The starting design was a nanobody of 122 residues with no well-defined placement on its target, a desulfoferrodoxin ferrous iron-binding domain-containing protein from Candidatus Falkowbacteria. All structures and outcomes here were computed, and none was verified by measurement.

Target sequence: MEPQKMKDIFNPNDLEKKHTPVIERLGGDKVLVRVGIIPHVMEEAHYIESIELYCNKALIEKKGLKSGMPAEAEFTVVELKEEDVLMARETCNLHGYWESI

Starting design, numbered sequentially rather than by an antibody scheme: QVQLQESGGGLVQAGGSLRLSCAKSGRTFSNIIMGWFRQAPGKEREFVAAISSNSGFTNYADSVKGRFTILRDKGMNTAYLQMNSLEPEDTAVYYCAARELSGGKLSDEVFWGQGTQVTVSS

Taken on its own, threonine in place of the binder's CDR1 residue Ile33 appeared neutral for predicted binding. Neither the greasy side chain nor the smaller, polar one gave a reliable placement, and the starting design remained the current lead.

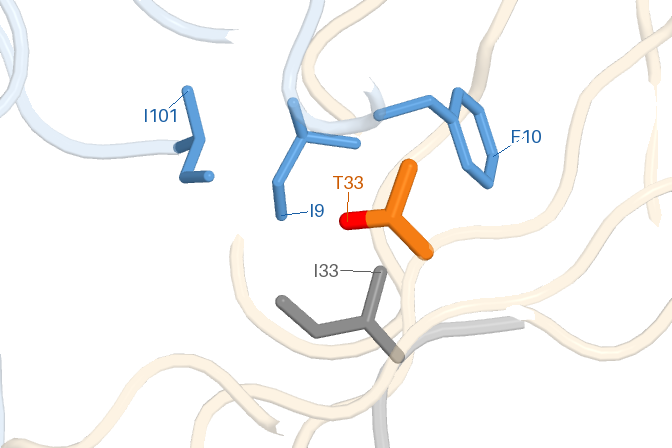
Threonine in place of Ile33 near target Ile9, Phe10 and Ile101, with the old side chain gray, the new one orange and target residues blue. Each close-up shows one of several predicted models, with close polar atoms joined by dashes; a bond that most other predictions lack is treated as absent in the text.

With glycine in place of Ser55 in CDR2, the current lead was predicted to be roughly matched as a binder. Removing the side chain left the docking uncertain, and serine stayed.

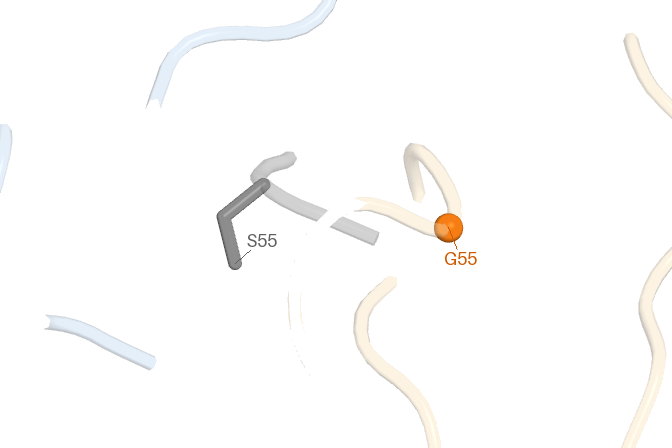
Glycine in place of Ser55, with the old binder laid onto the new pose and no target residue close enough to draw.

The mutant with lysine in place of Ile33 was expected to bind less avidly than the current lead and was dropped. Without a dependable pose, no contact could explain the cost of the added charge.

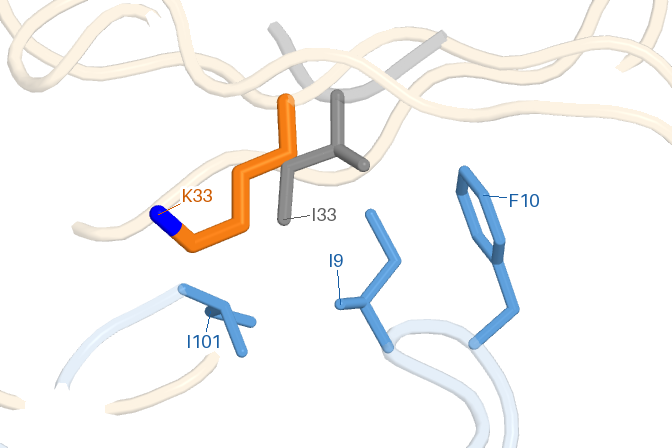
Lysine in place of Ile33, with target Ile9, Phe10 and Ile101.

Taken together, tyrosine in place of Ser55 and glutamate in place of CDR3's Ala97 appeared to disfavor binding in the model. Both added bulk, but the placement was still unresolved and neither could be singled out. The pair was set aside.

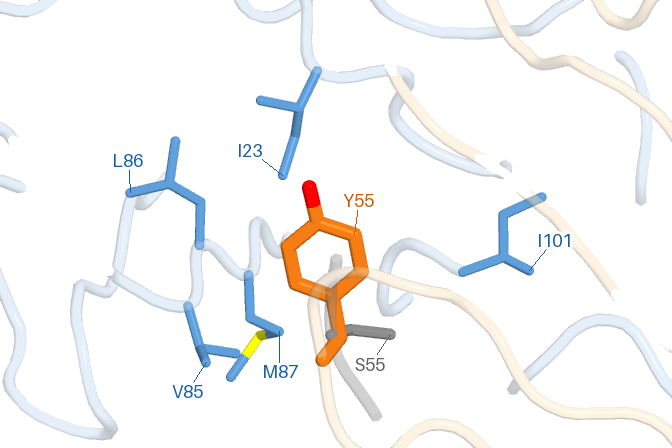
Tyrosine in place of Ser55, with the old binder laid onto the new pose, near target Ile23, Val85, Leu86, Met87 and Ile101.

Had tyrosine in place of Val110 in CDR3 gone ahead, predicted binding would have about equaled the current lead's. The aromatic ring did not settle the nanobody on the target, so valine was retained.

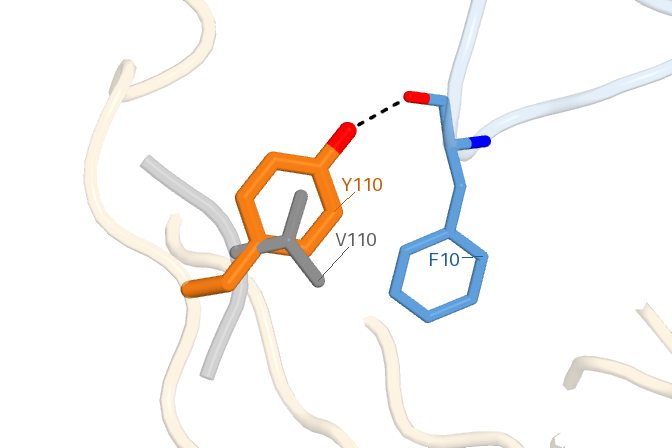
Tyrosine in place of Val110, with target Phe10.

The candidate with leucine in place of Phe57 in CDR2 was predicted to bind far more avidly and became the current lead. A defined pose emerged, with Leu57 nestled against the target's Val85, Leu86, Met87 and Ile101. A branched aliphatic side chain probably fitted this hydrophobic patch better than a larger, flat ring.

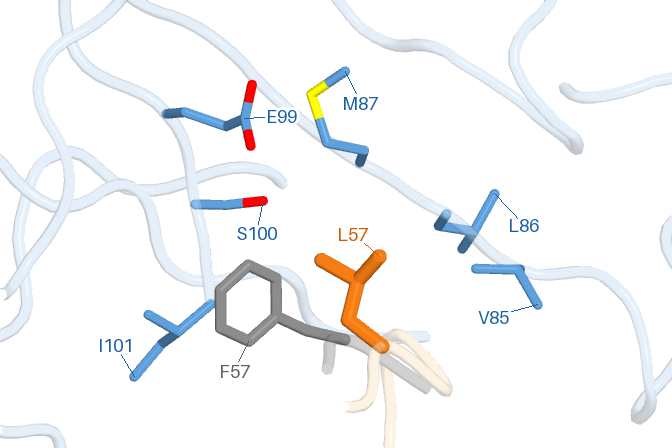
Leucine in place of Phe57, with target Val85, Leu86, Met87, Glu99, Ser100 and Ile101.

By itself, phenylalanine in place of Ser102 in CDR3 strongly disfavored predicted binding and was discarded. Serine had grazed the target's Arg34, whereas the ring found no lasting partner. The binder also lost the backbone hydrogen bond from its Leu101 to Arg34 and the packing of its Asn54 on target Arg25, suggesting that the bulk disturbed nearby contacts.

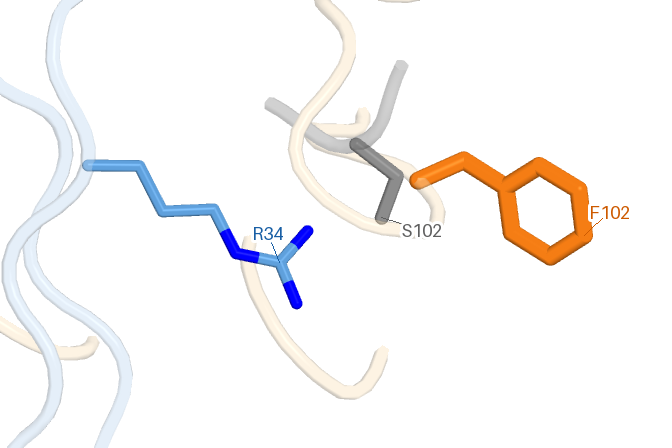
Phenylalanine in place of Ser102, with target Arg34.

With methionine in place of Ala97, the current lead was expected to remain much the better binder. Alanine had rested against the target's Phe10, but methionine made no consistent contact and the nanobody docked differently. The small side chain probably left room for Phe10 that a longer one filled. Alanine stayed.

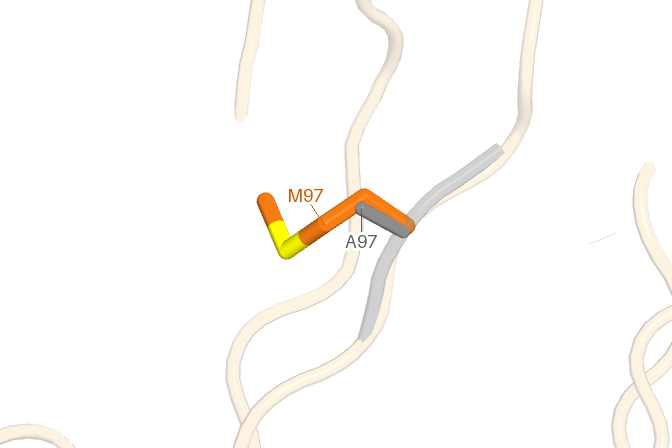
Methionine in place of Ala97, with the old binder laid onto the new pose and no target residue within drawing range.

The mutant with isoleucine in place of Asn59 in CDR2 was predicted to bind far less avidly and was rejected. Asparagine had lain against the target's Ile9, while isoleucine met Met6 and Lys7 in a shifted pose. Binder Ala50 now reached Ile9, and the backbone of binder Gly104 bonded to Arg34. However, the binder's Asn31 and Ser52 lost hydrogen bonds to the target backbone at Ile23 and Ile101, and its Asn54 left Glu24. Those losses apparently outweighed the gains.

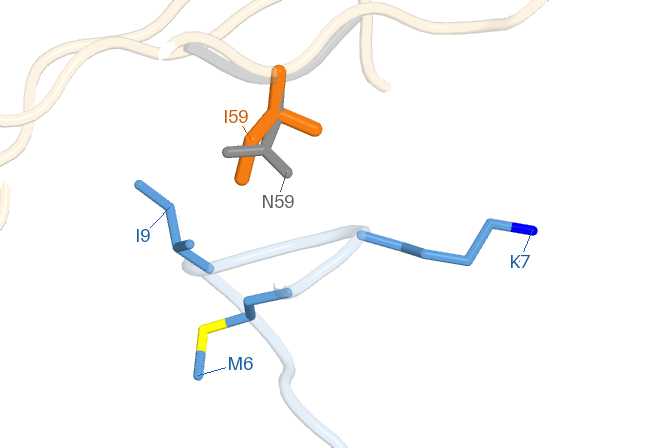
Isoleucine in place of Asn59, with the old binder laid onto the new pose, near target Met6, Lys7 and Ile9.

In combination, leucine in place of Ile33 and asparagine in place of Leu57 appeared to weaken modelled binding greatly, and neither was kept. Binder residue 33 held on to the target's Ile9 and Ile101 but lost Phe10, while residue 57 kept Met87 and Ile101 but lost Val85 and Leu86. Binder Ala50 and Leu101 gained packing on target Ile9 and Val22, yet the same Asn31, Ser52 and Asn54 contacts disappeared as in the previous candidate. Poorer hydrophobic coverage was a plausible cause, though the blame could not be divided.

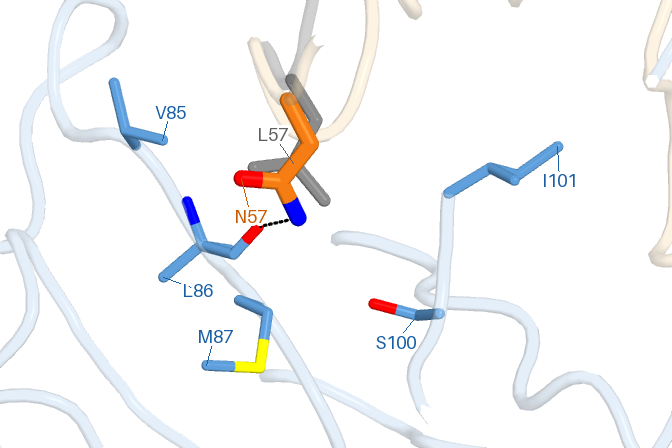
Asparagine in place of Leu57, with target Val85, Leu86, Met87, Ser100 and Ile101.

Had histidine in place of Leu57 been adopted, predicted binding would have fallen far below the current lead's. Histidine hydrogen-bonded to the target's Glu99 and the backbone of Ser100, but of leucine's packing partners it kept only Ile101. The binder's Asn54 contact with Glu24 and its Leu101 backbone bond to Arg34 also went. New polar bonds seemingly could not replace a close aliphatic fit.

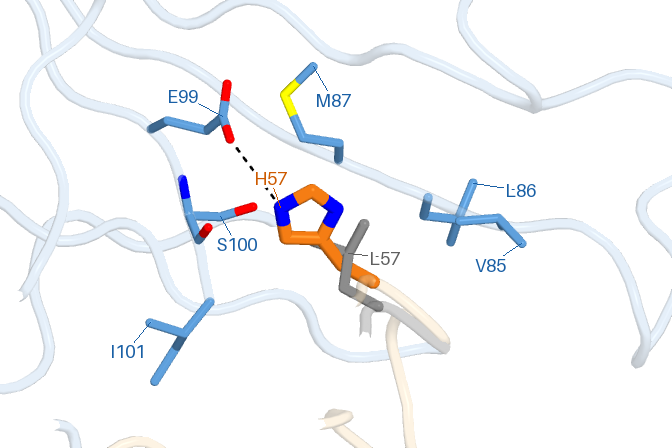
Histidine in place of Leu57, with target Val85, Leu86, Met87, Glu99, Ser100 and Ile101.

The candidate with phenylalanine in place of Gly56 in CDR2 was expected to bind much less avidly and went no further. Glycine had only brushed the target's Val85, and the ring lay against both Glu83 and Val85. In exchange, binder Asn54 came off Glu24 and Arg25, and binder Ser55 came off Ile23. The loop may have needed glycine's compactness or flexibility to reach that target strand.

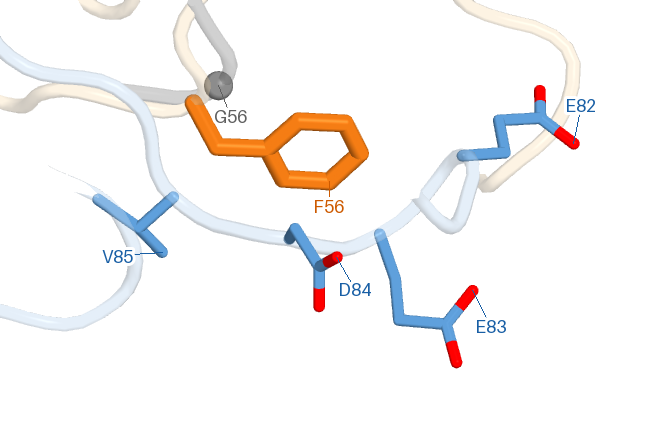
Phenylalanine in place of Gly56, with target Glu82, Glu83, Asp84 and Val85.

Taken alone, serine in place of Arg99 in CDR3 appeared to favor binding in the model, and this candidate became the current lead. Arginine had packed against the target's Phe10 and bonded to its backbone, but had also put a positive charge near target Lys17. Serine kept the packing, and binder Leu57 gained contact with Ser100. Relief of the repulsion probably outweighed the lost hydrogen bond.

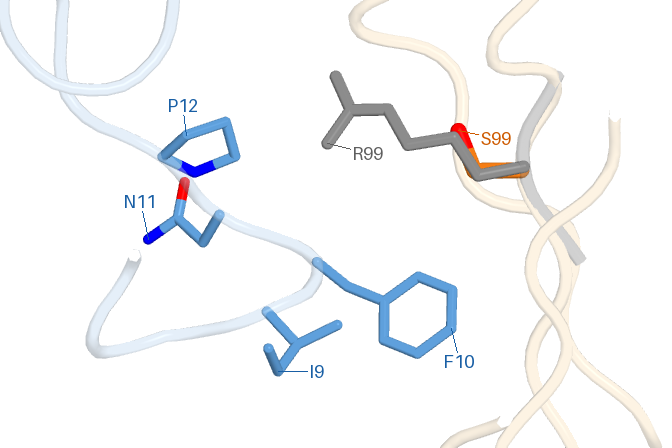
Serine in place of Arg99, with target Ile9, Phe10, Asn11 and Pro12.

With glutamate in place of Ser52 in CDR2 and tyrosine in place of Asp108 in CDR3, the current lead was predicted to stay far ahead, and both were dropped. Glutamate gave up serine's hydrogen bond to the backbone of target Ile101 and only skimmed Ile23. Tyrosine traded a salt bridge with target Lys17 for packing on Pro12, Lys17 and Ile37 and a bond to the Ile9 backbone. Binder Asn54 switched its hydrogen bond from the Arg25 backbone to that of Ile23 and stopped packing on Arg25, while Leu57 lost Ser100. Either edit could have been responsible.

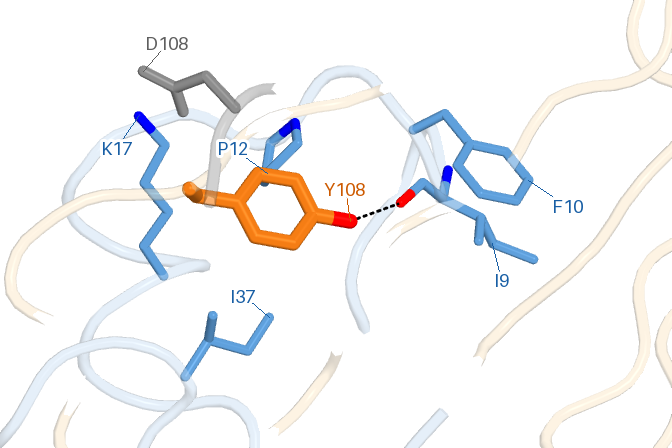
Tyrosine in place of Asp108, with target Ile9, Phe10, Pro12, Lys17 and Ile37.

The mutant with methionine in place of Asn31 and isoleucine in place of Gly35, both in CDR1, was expected to bind far less avidly and was abandoned. Asparagine had bonded to the backbone of target Ile23, and glycine had sat just within reach of Phe10. Afterwards the model could no longer place the nanobody reliably. The missing hydrogen bond, crowding near Phe10 or both may have been the reason.

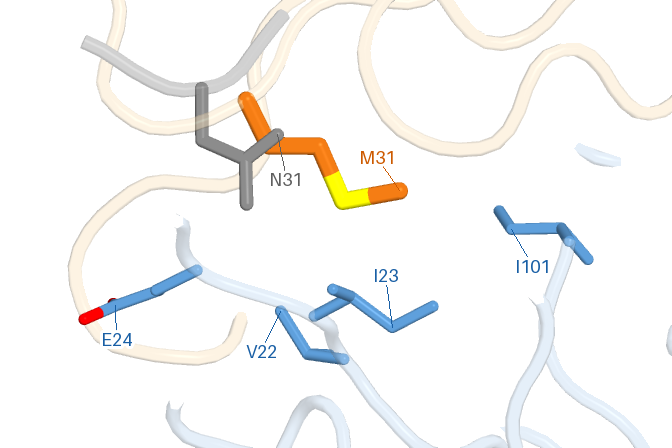
Methionine in place of Asn31, with target Val22, Ile23, Glu24 and Ile101.

Taken as a pair, leucine in place of Ser52 and alanine in place of CDR3's Gly103 favored predicted binding, and both entered the current lead. Leucine exchanged serine's bond to the backbone of target Ile101 for packing against that residue. Binder position 103 stayed peripheral, its faint contacts moving from Glu24 and Arg34 to Arg34 and Ile37. Extra hydrophobic contact could explain the gain, but neither edit was tested alone.

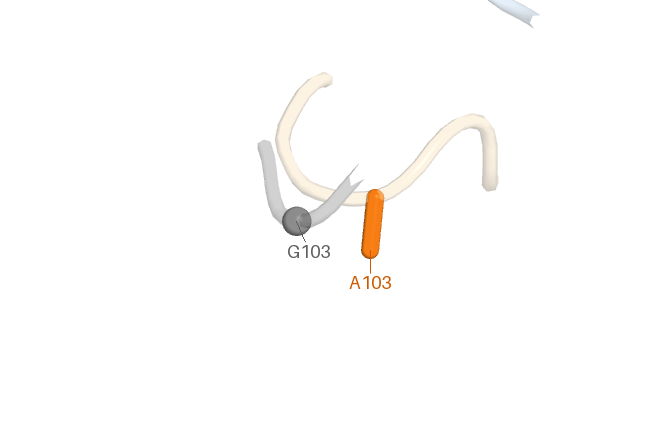
Alanine in place of Gly103, with no target residue near enough to draw.

Had arginine in place of Ile33 and isoleucine in place of CDR3's Gly104 gone ahead, the current lead would have been much the better predicted binder, so neither was kept. Arginine preserved the packing on target Phe10 and added packing and a hydrogen bond to the backbone at Ile9, which binder Ala50 also reached. Isoleucine lost glycine's light touch on Ile37, and binder Ser55 stopped packing on Leu86. These contacts did not readily explain so large a drop, though charge beside a hydrophobic patch or a stiffer loop may have contributed.

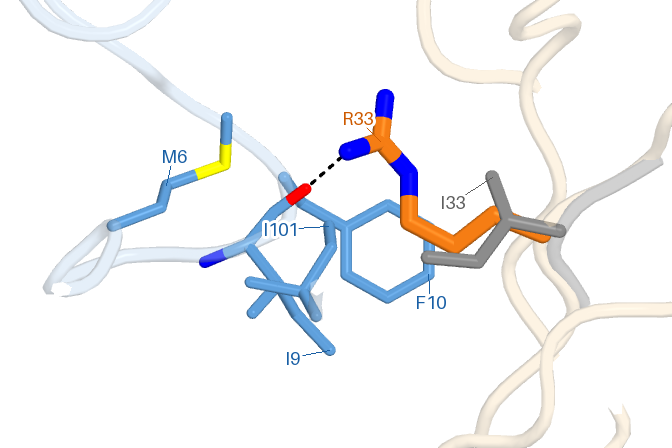
Arginine in place of Ile33, with target Met6, Ile9, Phe10 and Ile101.

The best design overall carried leucine in place of both Ser52 and Phe57, serine in place of Arg99 and alanine in place of Gly103. It had a confidently modelled interface and was predicted to bind far better than the starting design.

Final design: QVQLQESGGGLVQAGGSLRLSCAKSGRTFSNIIMGWFRQAPGKEREFVAAILSNSGLTNYADSVKGRFTILRDKGMNTAYLQMNSLEPEDTAVYYCAASELSAGKLSDEVFWGQGTQVTVSS

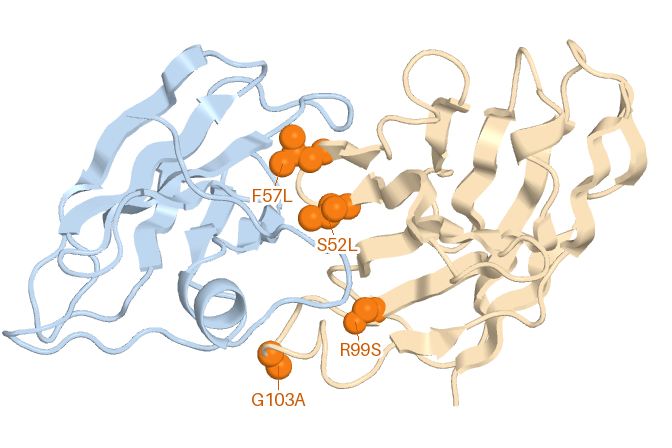
The final complex, with the target pale blue, the binder pale orange and side chains that differ from the start as orange spheres.

The predictions favored a binder that covered two hydrophobic areas of this target. At the patch around target Val85, Leu86, Met87 and Ile101, leucine at binder position 57 did better than aromatic or polar side chains, with Leu52 also packing on Ile101. The target's Phe10 was surrounded by the binder's Ile33, Ala97, Ser99 and Val110 and framework Phe37, with small side chains preferred at 97 and 99. Nearby, binder Phe47 covered Ile9, and Leu106 covered Met6 and Pro12.

Polar binder residues completed the interface: Asn31, Asn54 and Ser55 bonded to the target backbone at Ile23, Arg25 and Leu86, Asn59 to Lys5 and the Ile101 backbone, and Ser107 to Lys17. The predictions argued against positive charge near target Lys17, bulk at binder positions 56, 97 and 102, isoleucine at 59 and, less certainly, basic residues at 33. New contacts were generally disfavored when they cost the binder its hold on the target strand from Ile23 to Arg25.